Engineer: The target is a bacterial Mov34/MPN/PAD-1 family protein: MISIPKKIIEKIAEHAKRDYPIEACGYLTGKDGVVSDIIKMTNTDKSNEHFSFDPNEQFQAVKYARSRGESLIAVYHSHPETPARMSKEDIRLANDVNMKYIIYSVKDDDIKCFSIDKDKNVSEVKIAPV

The starting antibody Fv, numbered sequentially along each chain, is: VH: EVQLQQSGAELVKPGASVKLSCTASGFKFTDHNIHWVKQRPEQGLEWIGRISPNILIAKYDPKFQGKATITADTSSNTAYLQLSSLTSEDTAVYYCARLANVFYWGQGTTLTVSS VL: DIVLTQSQKFMSTSVGDRVSVTCKASQNVYIMLAWYQQKPGQSPKALIYSASTRASGVPDRFTGSGSGTDFTLTISNVQSEDLAEYFCQQSFLFPYTFGGGTKLEIK

Folding the sequences together gives this model.
């Protein structure tokens, strides 16, 4: 289970719709499975099918989370034209077993959260809106 | 064969409440939001709100706050629209719709509020 | 709320003509705009989404254009079955909103 403020869920959706058809991406900060803030990130791939972070932005995101006594607990990205499910590419690139992976589908106006183990098995994680 | 099957027409008295249903088939119910739309001949189409069945959050147009309650039952793949304190202004056709880039609509439910 | 204005409530045309239905948003909705067709006694049917993408099964004589605040639905080679009301709808911000509609009559 991951607890996400309703306003942050709304900010993910707005980011995704503004950047459509390019994949929006970013981080959620928090601790103990409770999200407290969102960091919108630049998709350097400028693609509707994949995303990459700018390394300098990644470093600043880690610094920001640490300055709040928190960590980056989720990464999010949008699917402009497909459902909120991890694609084969999403799974291939998901290497942090402690990270939650959030997908917002613009097509379906839908949000889901996933975890992945070291063997690349994907599990759905319930989002608890607060 | 995605389908949204809505409950039948309702005739109700002012001051009562009504609960309209929308049963989904042909897709995974928790993957998609269900929206509700009101239609009157002179006022056109009005978005009431939607529910996200996976997180059970409803969002409303402020005009319907307190009038409408949107819920979902994932065990029956059914979304509900409850309307309270009915008046003649609530007489309309009510649609449920699934969003997939664009709305895919149910057949509509006619509600008549009359003394 | 984002107001969508369809300035022409009624349009009349002939089979084979080209007609354009306009929709103006009160603020930028980017390309998050859809068009629907509704015939009497029927539910709305999807025509266009994301400003210019045809929904599945929609004839190519229906085209959508525009972005930001100004959008157009164009019907080329109008057919008798195109007698309907046409609505735009924005999905950028809640509450989602609809245009007031344009009724197309065919002489």
């Amino acid at each position: 289970m991951i607890s996400i403020p309703k306003k942050i869920i709304e900010k993910i959706a707005e980011h995704a719709k503004r950047d459509y058809p390019i994949e929006a991406c970013g981080y959620l900060t928090g601790k103990d499975g409770v999200v407290s803030d969102i960091i919108k990130m630049t998709n350097t791939d400028k693609s509707n099918e994949h995303f990459s972070f700018d390394p300098n932005e990644q470093f600043q995101a880690v610094k920001y989370a640490r300055s709040r006594g928190e960590s980056l607990i989720a990464v999010y990205h949008s699917h402009p034209e497909t459902p909120a499910r991890m694609s084969k590419e999403d799974i291939r690139l998901a290497n942090d077993v402690n990270m939650k992976y959030i997908i917002y589908s613009v097509k379906d106006d839908d949000i889901k959260c996933f975890s992945i183990d070291k063997d690349k098995n994907v599990s759905e994680v319930k989002i608890a809106p607060v | 064969e995605v389908q949204l099957q809505q409950s039948g027409a309702e005739l109700v008295k002012p001051g009562a409440s009504v609960k309209l249903s929308c049963t989904a088939s042909g897709f995974k119910f928790t993957d998609h939001n269900i929206h509700w739309v009101k239609q009157r001949p002179e006022q056109g189409l009005e978005w009431i709100g939607r529910i996200s069945p996976n997180i059970l959050i409803a969002k409303y147009d402020p005009k319907f706050q307190g009038k409408a309650t949107i819920t979902a039952d994932t065990s029956s793949n059914t979304a509900y629209l409850q309307l309270s304190s009915l008046t003649s202004e609530d007489t309309a056709v009510y649609y449920c719709a699934r969003l997939a880039n664009v709305f895919y609509w149910g057949q509509g439910t006619t509600l008549t509020v009359s003394s | 709320d984002i107001v969508l204005t369809q300035s022409q409530k009624f349009m009349s045309t002939s089979v084979g003509d080209r007609v354009s239905v306009t929709c103006k948003a009160s603020q930028n909705v980017y390309i998050m705009l859809a068009w629907y067709q509704q015939k009497p006694g029927q539910s709305p049917k999807a025509l266009i989404y994301s400003a210019s993408t045809r929904a599945s099964g929609v004839p190519d004589r229906f085209t959508g254009s525009g972005s930001g605040t100004d959008f157009t639905l164009t019907i080329s080679n109008v057919q008798s079955e195109d007698l309907a009301e046409y609505f735009c709808q924005q999905s950028f911000l809640f509450p989602y909103t609809f245009g007031g509609g344009t009724k197309l009559e065919i002489k």

How does it sit?

Analyst: The heavy chain covers the target's Lys107 to Lys112, where a loop runs into a strand, and reaches its Glu10 and Pro129. The light chain lies mainly against the target's helical Lys17 and nearby Tyr20. Every structure and outcome here is computed, with no experiment behind it. I call binder residues heavy or light; the rest are the target's.

Engineer: Heavy Asn33 in CDR-H1 hydrogen-bonds to Asp109's backbone, and heavy Asn101 in CDR-H3 pairs backbones with Lys107. Do Asn33Arg and Asn101Val impair binding?

Analyst: Yes, predicted binding is badly impaired. The mutant has no reliable placement, so its contacts are unknown. Arginine may be too long here, but either swap could be responsible.

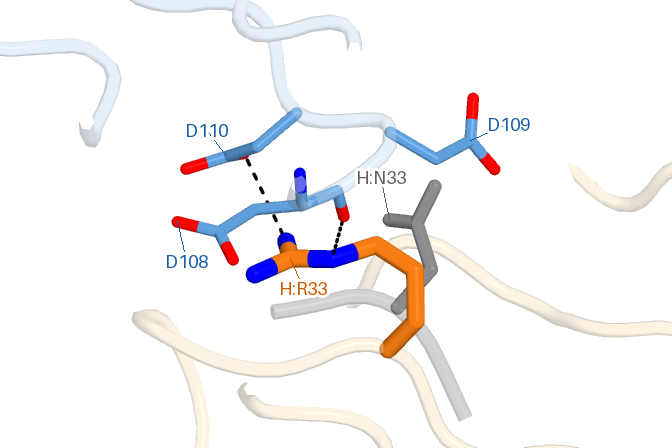
Heavy Asn33Arg near target Asp108 to Asp110, with the old side chain gray, the new orange and the target blue. Dashes in these pictures mark polar contacts in a single prediction; the description keeps to bonds found in a majority of the models.

Engineer: In CDR-H3, heavy Leu99 rests on Asp108 and Asp109, while heavy Ala100 grazes Lys107 and Asp108. Would Leu99Ile with Ala100Asn compromise the hold?

Analyst: Unlikely; the predicted hold tightens, and this becomes the template. Heavy Ile99 has no stable contact, while heavy Asn100 meets Asp108. The binder shifts, losing links to Arg85, Lys107 and Asp108, but heavy Asn33 and Arg50 now engage Asp109's side chain, and light Tyr30 settles on Tyr20. That reseating may explain the gain.

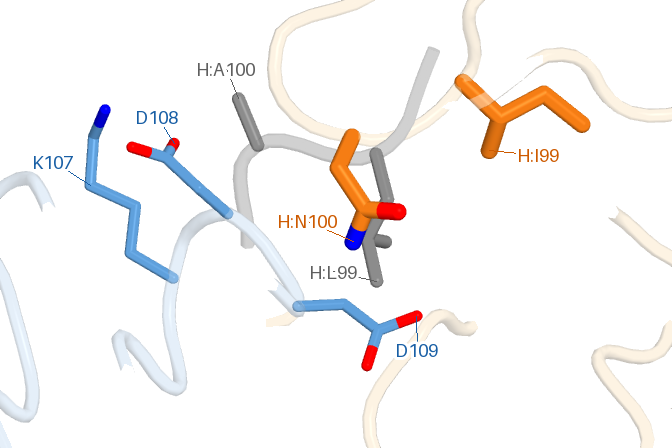
Heavy Leu99Ile and Ala100Asn beside target Lys107, Asp108 and Asp109.

Engineer: Heavy Asn54 in CDR-H2 hydrogen-bonds to Ile111's backbone, and light Tyr30 in CDR-L1 lies on Tyr20. How would binding shift with heavy Asn54Ser and light Tyr30Leu?

Analyst: It is expected to weaken sharply, with no dependable pose. Serine may fall short of the strand, and leucine lacks the aromatic ring, but the effects are entangled.

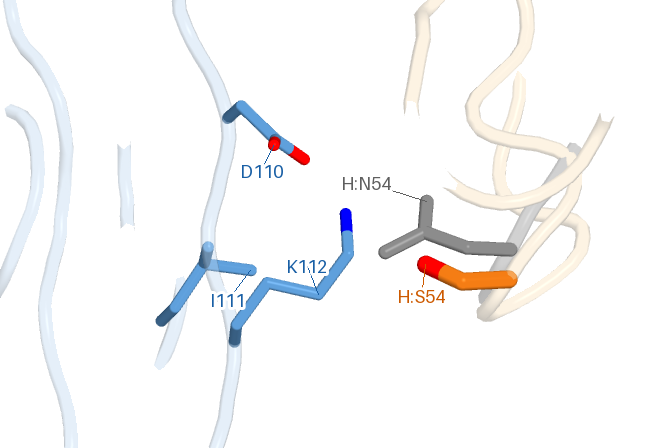
Heavy Asn54Ser near target Asp110, Ile111 and Lys112.

Engineer: Heavy Lys28 in CDR-H1 has no lasting contact. Does Lys28Thr impair binding when paired with heavy Asn54Arg, at that Ile111 bond?

Analyst: Yes, in the prediction. Heavy Thr28 stays uninvolved. Heavy Arg54 keeps the backbone bond and forms a salt bridge with Asp110, but lies against positive Lys112. Repulsion might contribute, though the contacts don't settle it.

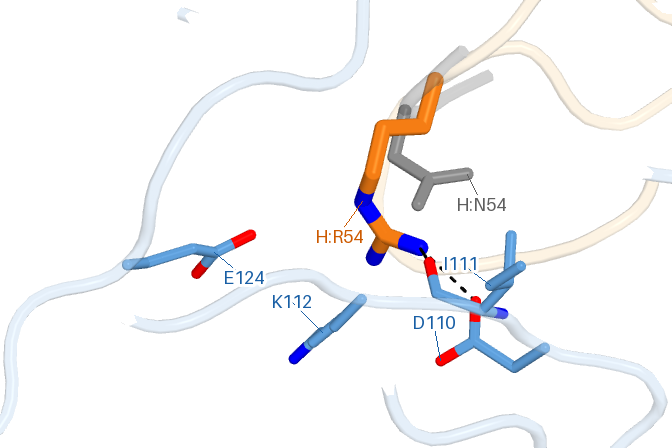
Heavy Asn54Arg among target Asp110, Ile111, Lys112 and Glu124.

Engineer: Light Met32 in CDR-L1 leans on Val106. Would light Met32Tyr, again with heavy Lys28Thr, compromise the hold?

Analyst: Yes, the predicted loss is large, and no trustworthy pose emerges. A rigid ring may not fit where flexible methionine does, although the heavy swap could also matter.

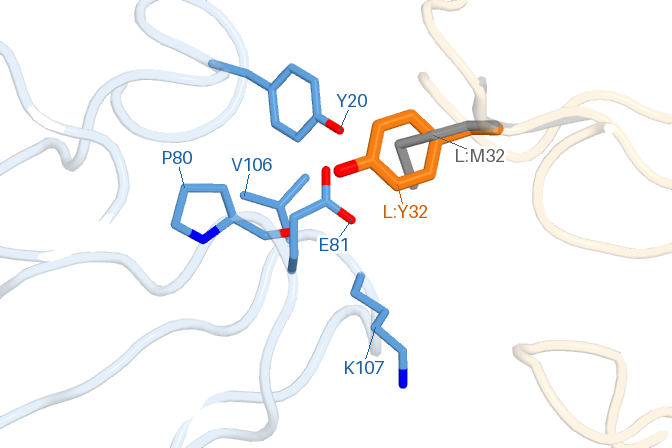
Light Met32Tyr, overlaid on the template's pose, near target Tyr20, Val106 and Lys107.

Engineer: Light Ile31 brushes Tyr20. Light Phe92 in CDR-L3 packs against it and bonds to Lys17 through its backbone. How would binding shift with Ile31Val and Phe92Ile?

Analyst: It is predicted to weaken. Light Val31 still skims Tyr20, and light Ile92 packs there without the Lys17 bond. Losing that bond and the ring plausibly matters, though neither swap is isolated.

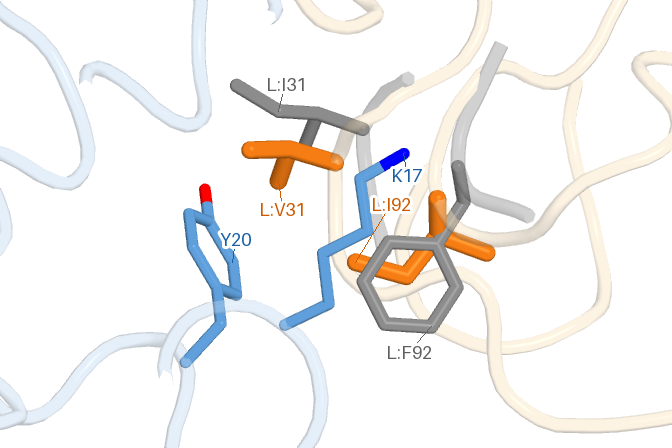
Light Ile31Val and Phe92Ile beside target Lys17 and Tyr20.

Engineer: Heavy Asn100 rests on Asp108. Does Asn100Glu impair binding?

Analyst: No, predicted binding stays about level, and the template stands. Heavy Glu100 touches Asp108 and Asp109, but brings negative charge near the latter. Added contact and repulsion may cancel.

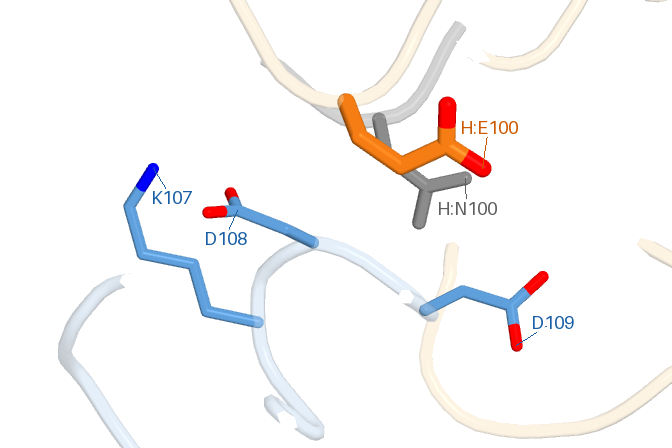
Heavy Asn100Glu near target Lys107, Asp108 and Asp109.

Engineer: Heavy Ile57 in CDR-H2 sits on Pro129. Would Ile57Leu compromise the hold?

Analyst: Unlikely; the computed hold tightens, and this is the new template. Heavy Leu57 reaches Lys6 and Ile9 on the helix, probably because branching farther from the backbone suits that surface. Light Tyr30 also gains a hydrogen bond to Tyr20's backbone, while heavy Asn100 leaves Asp108.

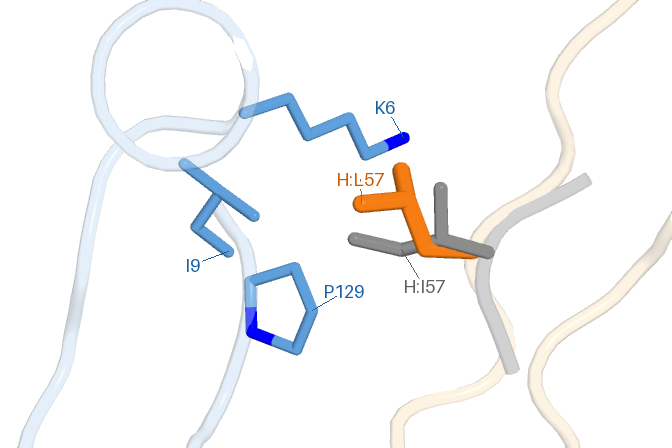
Heavy Ile57Leu among target Lys6, Ile9 and Pro129.

Engineer: In CDR-L3, light Phe92 contacts Lys17 and Tyr20, and light Phe94 lies against Asp109. How would binding shift with Phe92Leu and Phe94Leu?

Analyst: It is expected to weaken greatly. Both leucines only graze the target. Heavy Asn33 loses Asp109's side chain, and light Tyr30 loses its bond to Tyr20. The rings seem to fill space that leucine cannot, perhaps steadying neighbouring contacts.

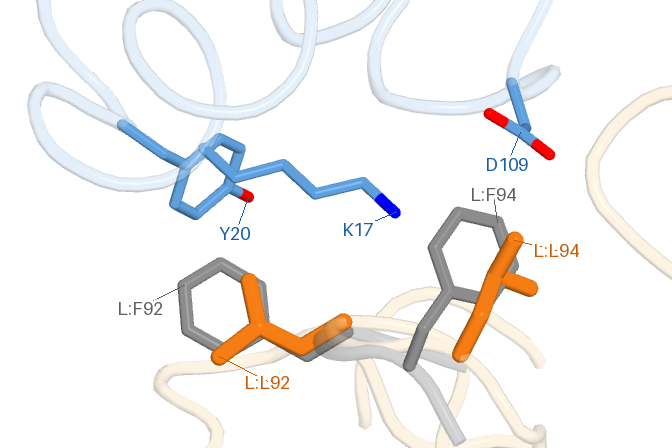
Light Phe92Leu and Phe94Leu near target Lys17, Tyr20 and Asp109.

Engineer: Heavy Ser52 in CDR-H2 has no consistent partner, and heavy Asn54 still bonds to Ile111. Do Ser52Asn and Asn54Arg impair binding?

Analyst: No, predicted binding improves, and both enter the template. Heavy Asn52 hydrogen-bonds to Asp110, while heavy Arg54 forms a salt bridge with it and keeps the Ile111 bond, despite nearby Lys112. Gripping Asp110 jointly may be what helps. The same arginine fared worse with heavy Lys28Thr on an earlier template, so context appears to matter.

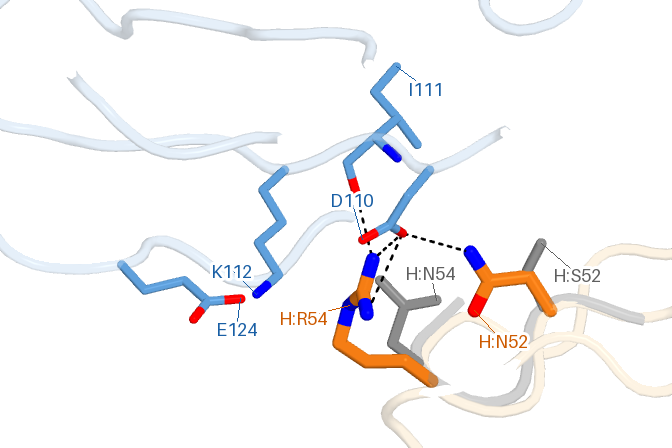
Heavy Ser52Asn and Asn54Arg beside target Asp110, Ile111, Lys112 and Glu124.

Engineer: Heavy Arg50 in CDR-H2 forms a salt bridge with Asp109, and light Tyr30 packs on and bonds to Tyr20. Would heavy Arg50Glu with light Tyr30Asn compromise the hold?

Analyst: Yes, severely, by prediction. Heavy Glu50 faces Asp109 with like charge, probably repelling it. Light Asn30 bonds to the Lys17 and Tyr20 backbones but lacks the ring's packing. Despite new packing elsewhere, heavy Asn52 loses Asp110, and light Phe92 loses its grip.

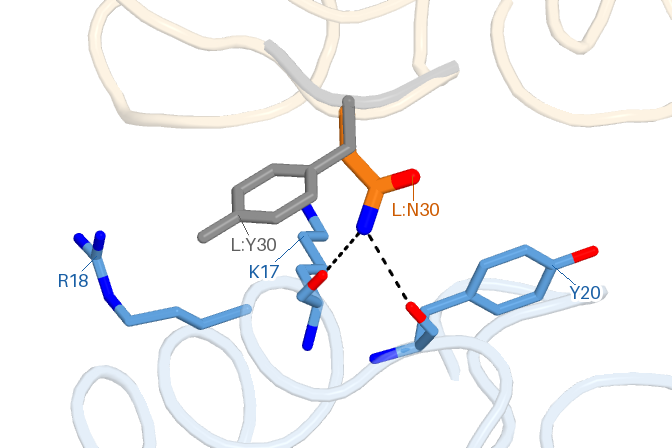
Light Tyr30Asn near target Lys17, Arg18 and Tyr20, with the template overlaid on the mutant's pose.

Engineer: Heavy Asn33 bonds to Asp109's backbone and side chain, alongside heavy Arg50. How would binding shift with Asn33Glu and Arg50Asn?

Analyst: It is predicted to weaken steeply. The binder sits differently, with heavy Glu33 pairing with Arg18 and heavy Asn50 finding no stable partner. Removing a positive charge and adding a negative one probably makes Asp109 an unfavorable neighbour.

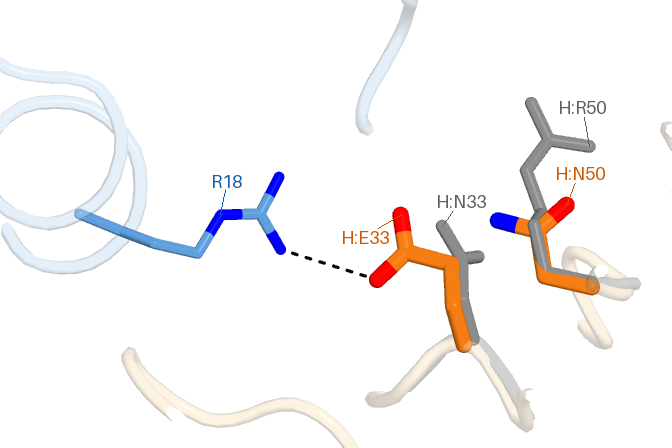
Heavy Asn33Glu and Arg50Asn with target Arg18, the template overlaid on the mutant's pose.

Engineer: Light Tyr30 has its packing and backbone bond at Tyr20. Does Tyr30Ile alone impair binding?

Analyst: Yes, modelled binding is impaired. Light Ile30 still packs there, but the hydrogen bond disappears, suggesting that hydrophobic contact alone falls short.

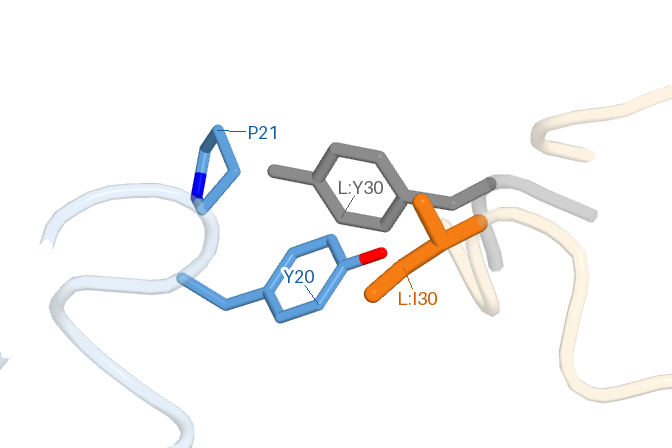
Light Tyr30Ile beside target Tyr20 and Pro21.

Engineer: Would light Tyr30Leu alone, at that same Tyr20 contact, compromise the hold?

Analyst: Yes, the predicted hold is much weaker. Light Leu30 also packs without the bond, and the contacts don't explain why it trails isoleucine. This swap could account for much of the earlier loss alongside heavy Asn54Ser.

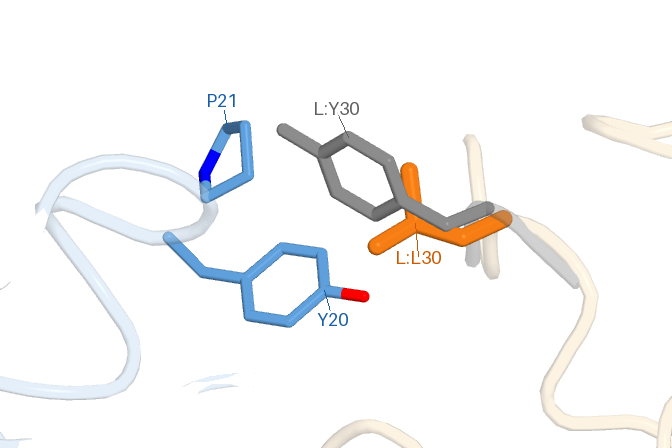
Light Tyr30Leu beside target Tyr20 and Pro21.

Engineer: Heavy Asn52 and Arg54 share Asp110, and the arginine also meets Ile111 and Lys112. How would binding shift with Asn52Lys and Arg54Trp?

Analyst: It is expected to weaken markedly. Heavy Lys52 turns to Asp109, forming a salt bridge and a backbone bond, while heavy Trp54 meets Glu124 and Lys126. These contacts apparently cannot replace those with Asp110 and Ile111.

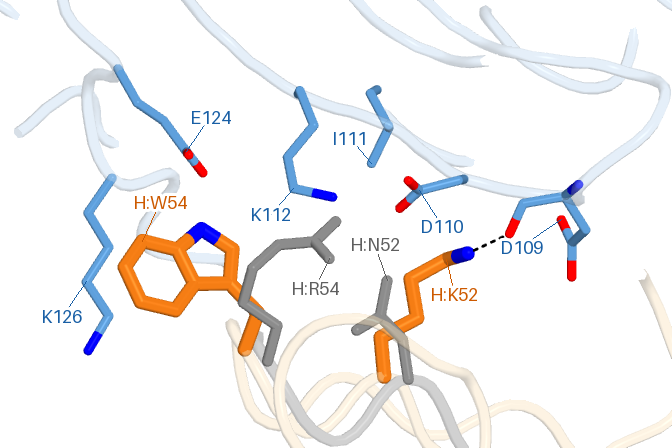
Heavy Asn52Lys and Arg54Trp near target Asp109 to Lys112, Glu124 and Lys126.

Engineer: Which design comes out best?

Analyst: The template carrying heavy Ser52Asn, Asn54Arg, Ile57Leu, Leu99Ile and Ala100Asn. It is predicted to bind far better than the start, with a confidently modelled interface: VH: EVQLQQSGAELVKPGASVKLSCTASGFKFTDHNIHWVKQRPEQGLEWIGRINPRILLAKYDPKFQGKATITADTSSNTAYLQLSSLTSEDTAVYYCARINNVFYWGQGTTLTVSS VL: DIVLTQSQKFMSTSVGDRVSVTCKASQNVYIMLAWYQQKPGQSPKALIYSASTRASGVPDRFTGSGSGTDFTLTISNVQSEDLAEYFCQQSFLFPYTFGGGTKLEIK

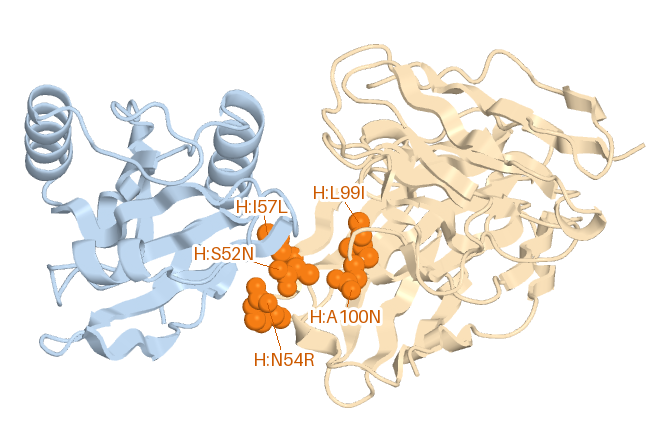
The whole final complex, target pale blue and binder pale orange, with side chains that differ from the start as orange spheres.

Engineer: What does this target want from a binder?

Analyst: The predictions favor hydrogen-bond donors and positive charge along its acidic strand: heavy Asn33 and Arg50 for Asp109, and heavy Asn52 with Arg54 for Asp110 and Ile111's backbone. They favor hydrophobic packing by heavy Leu57 at Lys6, Ile9 and Pro129. On the light chain, they favor aromatic Tyr30 and Phe92 around Tyr20, Phe94 against Asp109, and flexible Met32 by Val106, though only tyrosine's value is isolated.

They disfavor replacing those rings with aliphatic side chains, giving up Asp110, or putting acids at heavy 33 and 50, although heavy 100 tolerates glutamate.